# Reshaping a nanobody against an ArnR1-like protein

The starting design is a 119-residue nanobody that rests all three of its CDR loops on the target, an ArnR1-like winged helix-turn-helix domain-containing protein from the PVC group.

Starting design: QVQLVESGGGLVQAGGSLRLSCAASGSFDFIILEGWYRQAPGKQRELVATITILGRIDYADSVKGRFTISRDNAKNTVYLQMNSLKPEDTAVYYCRHIVLIGLEEYDYWGQGTQVTVSS

Target, possibly one domain of the full protein: MKKATTKDELFLIKLYELAVAKGGPEEEIDRYVIGRAIGQNNHGIDTIIKHLAQANFIKKCSDNCIYLTPHGIKLVEYLREERG

The predicted pose of the binder on its target:
């Protein structure tokens, strides 16, 4: 049976993957690069980012850039192990 | 520290329903995962249902369509609604929480509540 995965979860995992590929899980990534990678338009990405930032899993930096907080990194690492 | 208290178990006839509750108290930054597991006599503990903080819900195949996991964040309580109960659902049901305190993960289990389904 296929496992249900939310848009917030997909976004956060993709952010982690791109950050690690760039140099580590704390690296800053353009939010719309993530959106294109998971098939979300700009409005969908802004909604996801609002939710994740309110929960303190990500923070915004310069225009369009975001990064994982320490809580966000721990959450993603847990979620990736469960998928594993 | 976190404490989990289950309630709602009991004896019910096949085809009946029960609603389990698990109330969490204590200090934590957030709950990553809340879940229900069960253990029948002579068997290993098995996953029944889980829900993550990002809203992903997973069920064991044996309970899909009959059981529903939900939570009430205002009460720090997770529920398991068990419908169409069968004798093979008889087990001790355990609540599980995975929480984050600081940057450390902690795995908490309740004491268990007996569910007995008679034919």

CDR1 lies against target F57, H71 and Y78. CDR2 reaches from target F57, L75 and L79 to the N-terminal region, where binder R56 forms a salt bridge with target E9. CDR3 follows the helix bearing target P70, H71, K74 and Y78. Numbering is sequential along each chain.

The structures and binding outcomes here are computed predictions, with no affinity measurements behind them. Each mutant is made from and compared with the current lead, initially the starting design.

## F30H

Binder F30, in CDR1, rests against target F57 and H71. How does histidine fare there?

Result: A large predicted gain makes this the current lead. H30 keeps both contacts and adds packing and a hydrogen bond to the backbone of target A55. A ring that is also polar probably suits this spot, though nearby contacts shift too.

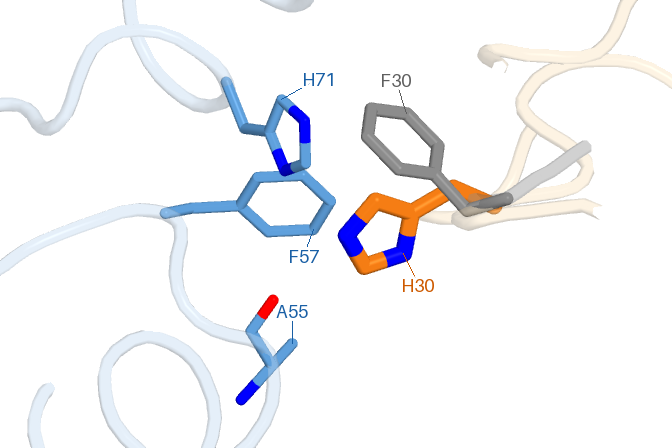
F30H beside target A55, F57 and H71, with the old side chain gray, the new one orange and target residues blue. In every panel, a dashed line is a polar contact in that particular model; the description keeps to bonds found in a majority of the models.

## T52I and E105D

Binder T52 (CDR2) touches target L79, and binder E105 (CDR3) touches target K74. What comes of a greasier 52 and a shorter acid at 105?

Result: The mutant is predicted to bind far more weakly. Its placement is uncertain, so crowding at 52 and lost reach at 105 are only possibilities.

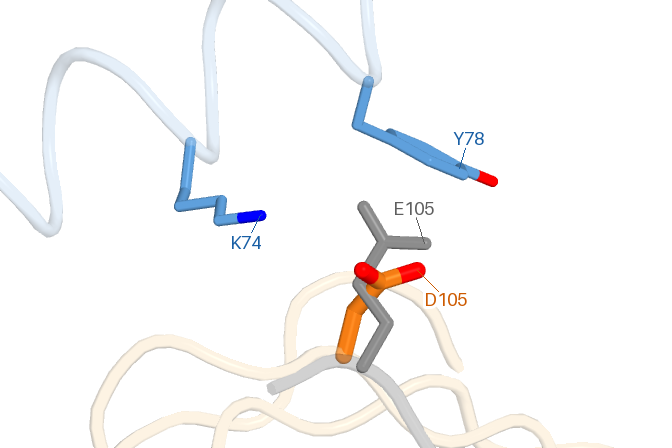
E105D with target K74 and Y78.

## L100E and E105T

In CDR3, L100 and E105 both lean on target K74. What happens when the glutamate moves to 100 and threonine takes its place?

Result: The pair is expected to reduce affinity sharply. No reliable binding arrangement emerges, and neither change can be singled out.

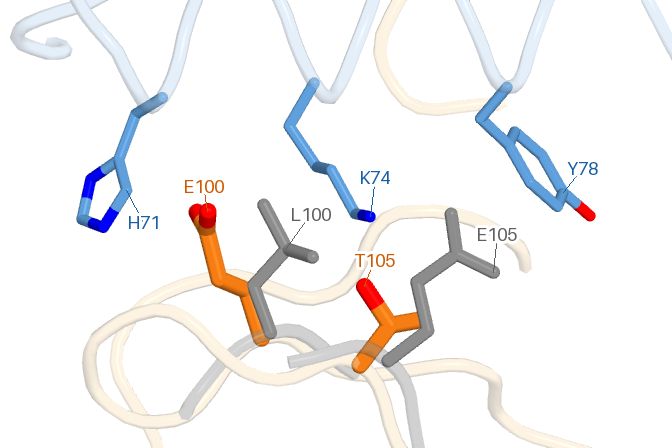
L100E and E105T laid onto the earlier design's pose, with target H71, K74 and Y78.

## D29K and Y59N

D29 in CDR1 contacts target H71, while Y59 in CDR2 only grazes target M1. What follows a charge reversal at 29 and a smaller residue at 59?

Result: The predicted loss is large, and the model cannot settle the complex. Lysine may be unwelcome near the target's H71 and K74, but Y59N could also contribute.

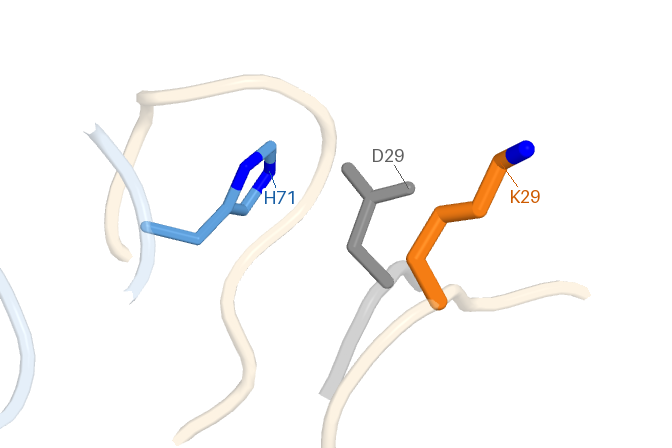
D29K with target H71.

## R56W

R56 in CDR2 touches target A4 and pairs with E9, but also lies near the target's positive K3. How does tryptophan compare?

Result: This change is predicted to diminish binding greatly. The new contacts are unresolved, but tryptophan cannot form the salt bridge, which probably matters more than any relief from repulsion.

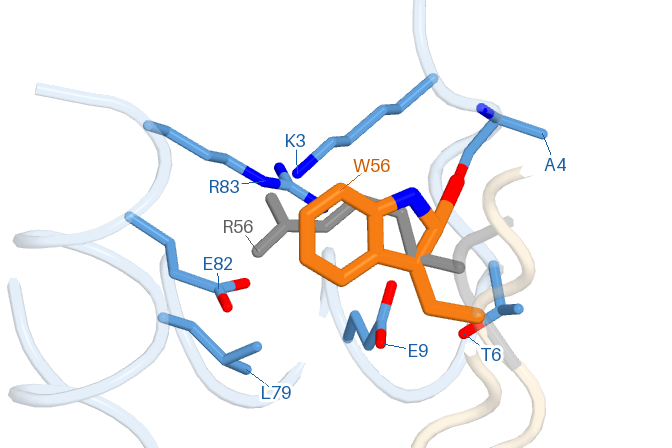
R56W among target residues including K3, A4 and E9.

## L33V and T52P

L33 in CDR1 sits on target Y78, and binder T52 on target L79. What do valine and proline do here?

Result: Binding is predicted to be much weaker, with no dependable structure to explain why. Proline restricts the backbone and might distort CDR2, while valine might fall short of Y78.

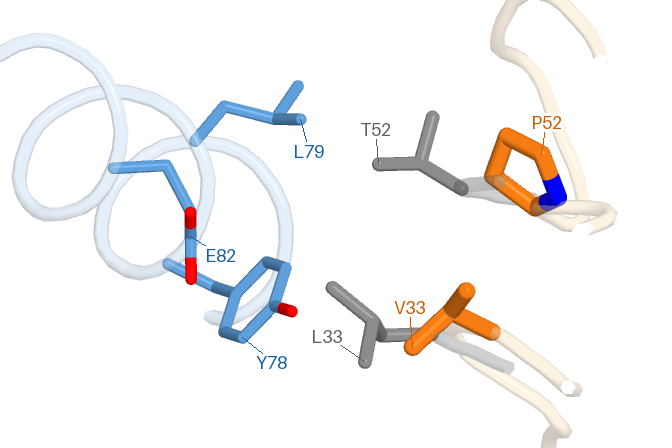
L33V and T52P with target Y78, L79 and E82.

## I32L and I57F

I32 in CDR1 contacts target L75 and Y78, and I57 in CDR2 brushes target A4. What is the effect of an isomer at 32 and a ring at 57?

Result: This is a predicted loss. L32 keeps Y78 but loses L75, F57 finds no steady partner, and binder R56 loses its packing against target E9. Poorer filling at 32 may contribute, although the changes are not separated.

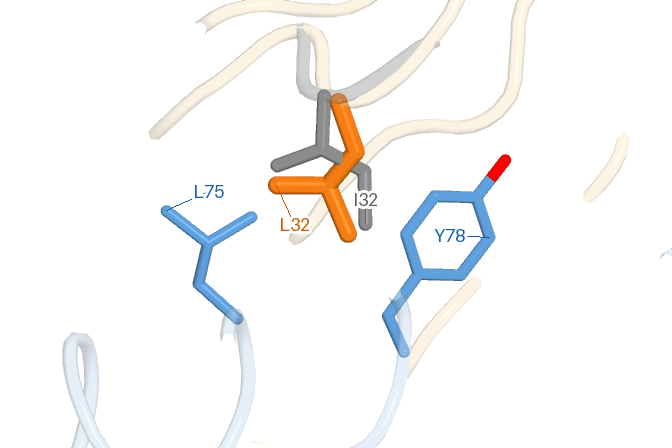
I32L with target L75 and Y78.

## I32N and L100I

Binder I32 covers target L75 and Y78, and binder L100 meets target K74. How do asparagine and isoleucine fare?

Result: The mutant is predicted to bind far more weakly and cannot be placed reliably. A small amide plausibly suits the hydrophobic patch poorly, though L100I may share responsibility.

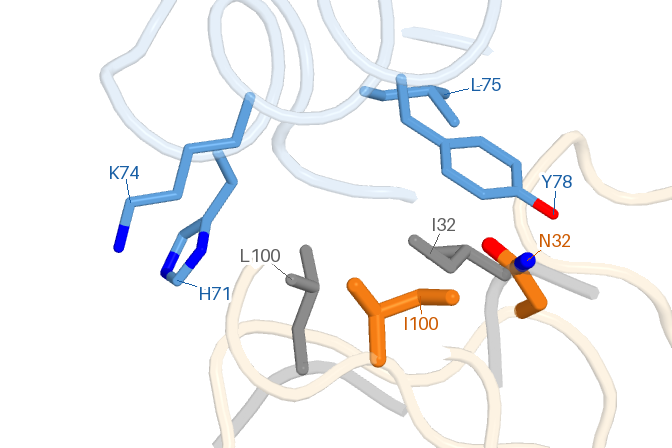
I32N and L100I with target H71, K74, L75 and Y78.

## L33P and I98V

L33 in CDR1 and I98 in CDR3 both touch target Y78. What if they become proline and valine?

Result: A large predicted loss follows, with no clear binding geometry. Proline may disturb CDR1, but this pair says little about valine alone.

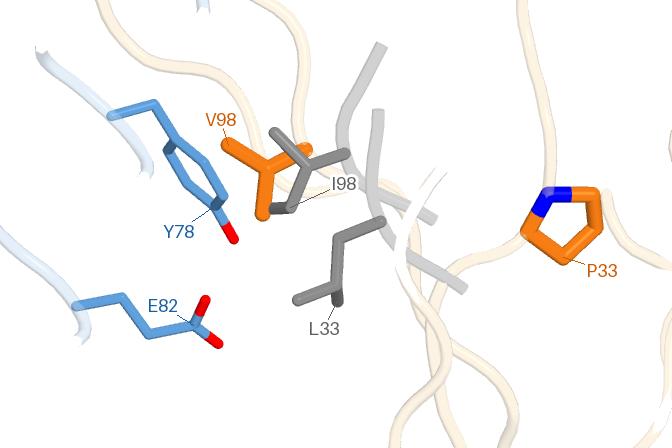
L33P and I98V laid onto the earlier design's pose, with target Y78 and E82.

## R56H and I98L

Binder R56 pairs with target E9, and binder I98 rests on target Y78. What do histidine and leucine bring?

Result: Together they are expected to reduce affinity greatly. The interface is unresolved, but histidine, shorter and mostly neutral, probably cannot replace the salt bridge. The role of I98L is unknown.

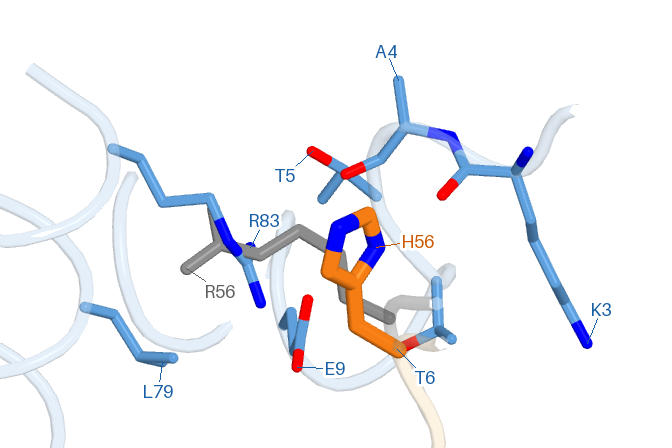
R56H among target residues including K3, A4 and E9.

## D29G and T52K

Binder D29 lies against target H71, and binder T52 against target L79. What follows from removing one side chain and making the other long and positive?

Result: The predicted loss is again large, and no trustworthy pose appears. Glycine may loosen CDR1, or lysine may fit badly beside the leucine.

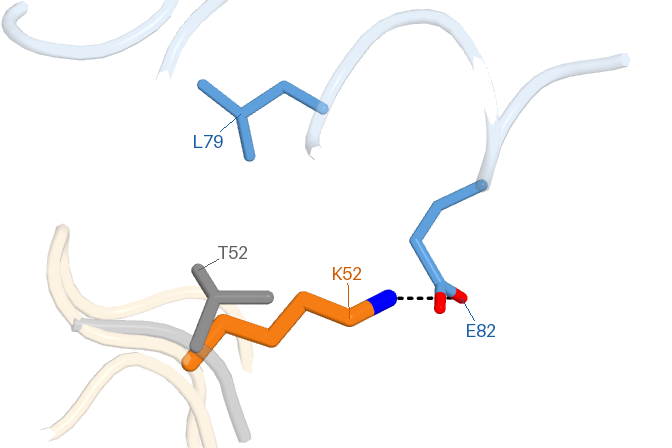
T52K with target L79 and E82.

## L54N and G55Y

In CDR2, L54 contacts target D8, E9, L12 and L75 and makes a backbone hydrogen bond to target T6, which binder G55 skims. How do asparagine and tyrosine compare?

Result: They are predicted to diminish binding severely, leaving the nanobody's position uncertain. Lost hydrophobic packing at 54 and added bulk at 55 are both plausible causes.

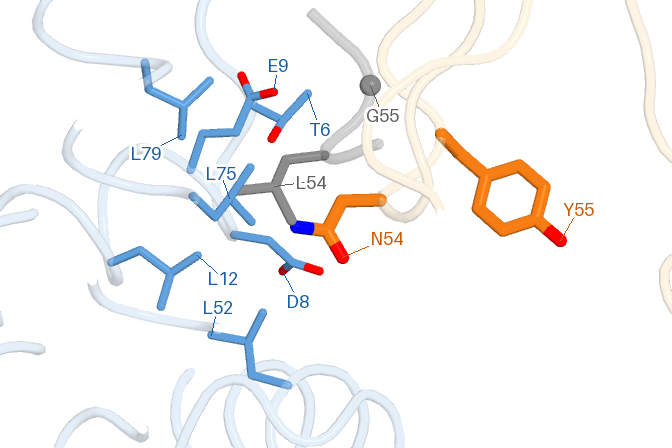
L54N and G55Y among target residues including T6, D8, E9, L12 and L75.

## G55A and R56D

Binder G55 lightly touches target T6, next to the salt bridge from binder R56 to target E9. What happens with an added methyl group and a reversed charge?

Result: The mutant is predicted to bind much more weakly. A55 still only skims T6. D56 touches target T5 and hydrogen-bonds to T6, but puts a negative charge beside E9. Trading attraction for repulsion probably outweighs the new bond, though alanine may also have a cost.

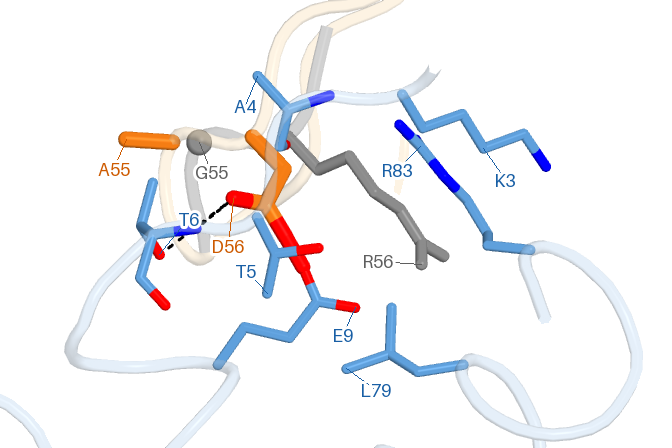
G55A and R56D among target residues including T5, T6 and E9.

## D29L and D58W

D29 in CDR1 meets target H71, and D58 in CDR2 meets target K3. What if both acids become hydrophobic?

Result: Affinity is expected to fall steeply. No firm pose is available, but the acids may have complemented the lysine-rich target surface.

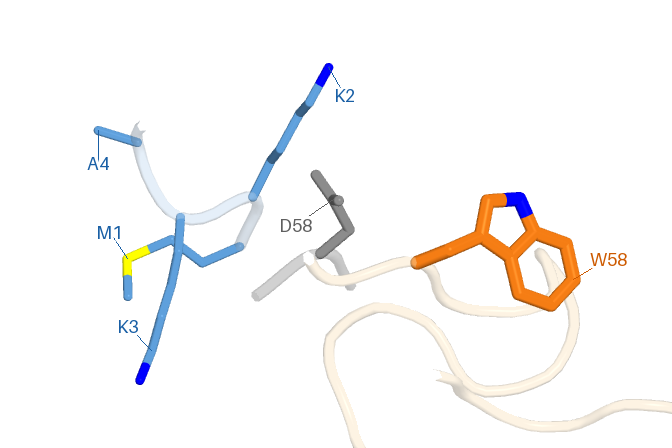
D58W with target M1, K2, K3 and A4.

## L33I

Binder L33 rests on target Y78. Does moving its branch point matter?

Result: Predicted binding is about the same, so the current lead still carries F30H alone. I33 touches target Y78 and L79, and binder E105 gains a salt bridge to target K74, while binder L54 loses target D8. The added contacts bring no clear benefit.

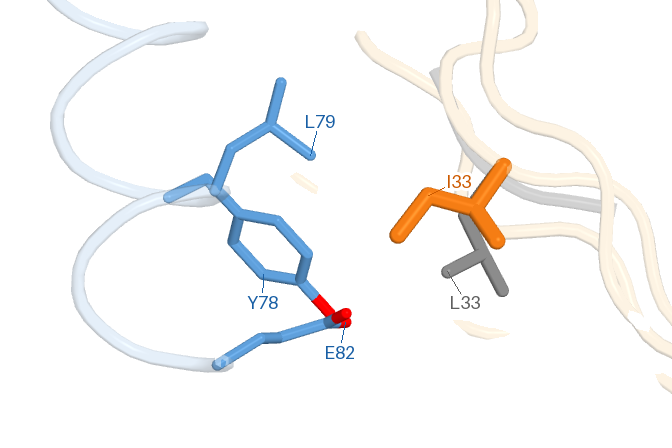
L33I with target Y78, L79 and E82.

## L33E and L100D

Binder L33 contacts target Y78, and binder L100 contacts target K74. What if both leucines become acids?

Result: The pair is predicted to boost binding, and the mutant becomes the current lead. E33 keeps the Y78 contact and adds a hydrogen bond to it. D100 hydrogen-bonds to target H71, while binder G102 loses its backbone bond there. Both target rings have polar groups that acids can engage, so either change may help. Given the predicted loss with L100E and E105T, an acid at 100 is no guarantee.

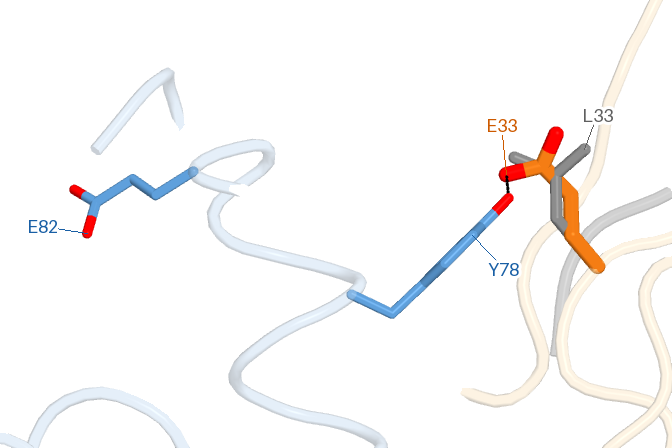
L33E with target Y78 and E82.

## I32F and I98V

Binder I32 touches target L75 and Y78, and binder I98 also touches Y78. What comes of enlarging one and trimming the other?

Result: This mutant is predicted to bind more tightly and takes over as the current lead. F32 spans target F57, K74, L75 and Y78, V98 retains Y78, and binder L54 picks up target L12. The ring probably fills the patch better, perhaps with valine making room, but neither change is tested alone.

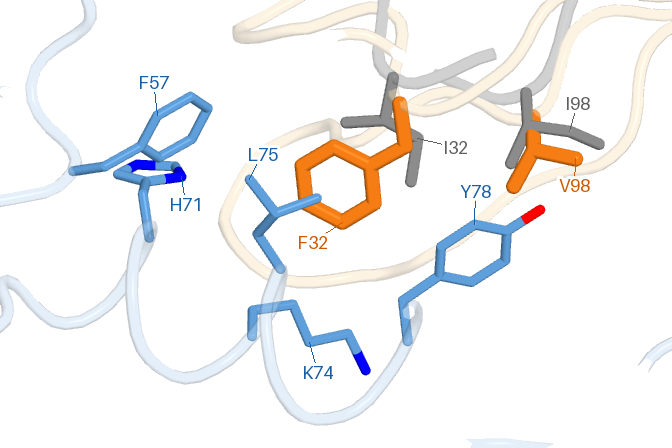
I32F and I98V with target F57, H71, K74, L75 and Y78.

## L103D

L103 in CDR3 lies on target P70 and H71. How does aspartate fare, with target K74 nearby?

Result: A large predicted loss leaves the current lead in place. D103 gives up both contacts and hardly reaches K74. Binder D100 gains a salt bridge and G102 a backbone hydrogen bond to K74, while binder L54 loses target L12. The new polar bonds apparently cannot repay the lost packing.

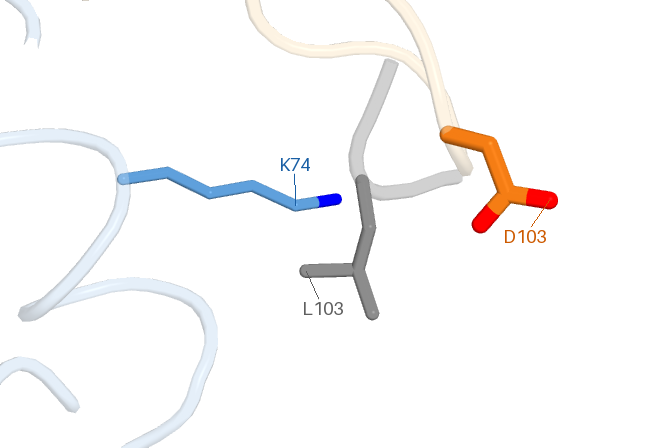
L103D with target K74, the old binder laid onto the new pose.

## The final design

The best design overall carries F30H, I32F, L33E, I98V and L100D, and is predicted to bind far more tightly than the start.

Final sequence: QVQLVESGGGLVQAGGSLRLSCAASGSFDHIFEEGWYRQAPGKQRELVATITILGRIDYADSVKGRFTISRDNAKNTVYLQMNSLKPEDTAVYYCRHVVDIGLEEYDYWGQGTQVTVSS

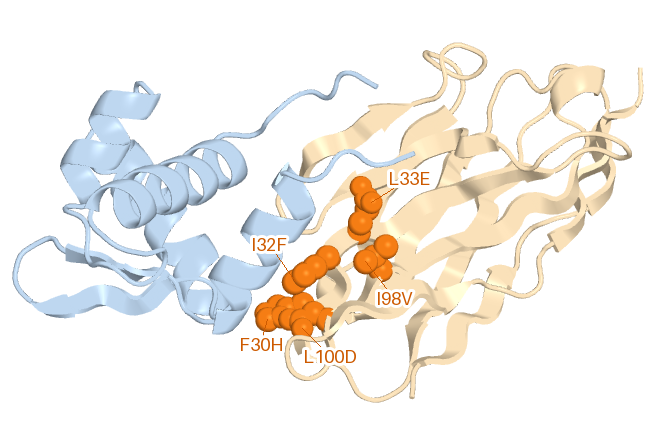
The whole final complex, with the target pale blue, the binder pale orange and side chains that differ from the start as orange spheres.

## What this target wants from a binder

The predictions favor hydrophobic cover over target F57, L75, Y78 and L79. Binder F32, I53, L54 and V98 supply it, with the small T52 alongside, while L103 covers target P70 and H71.

Around that core, they favor polar side chains with specific partners. Binder H30 bonds to the backbone of target A55, R56 pairs with target E9, and D100 bonds to target H71. Binder E33 bonds to target Y78 and, in the final model, forms a salt bridge with target R83. Single changes support H30, R56 and L103, whereas E33 with D100, and F32 with V98, are supported only as pairs.

The predictions argue against replacing the binder's arginine at 56 or putting aspartate at 103. Less certainly, because these changes come in pairs, they disfavor asparagine at 32 or 54, proline at 33 or 52, larger residues at 52 or 55, and removing the acids at 29 and 58.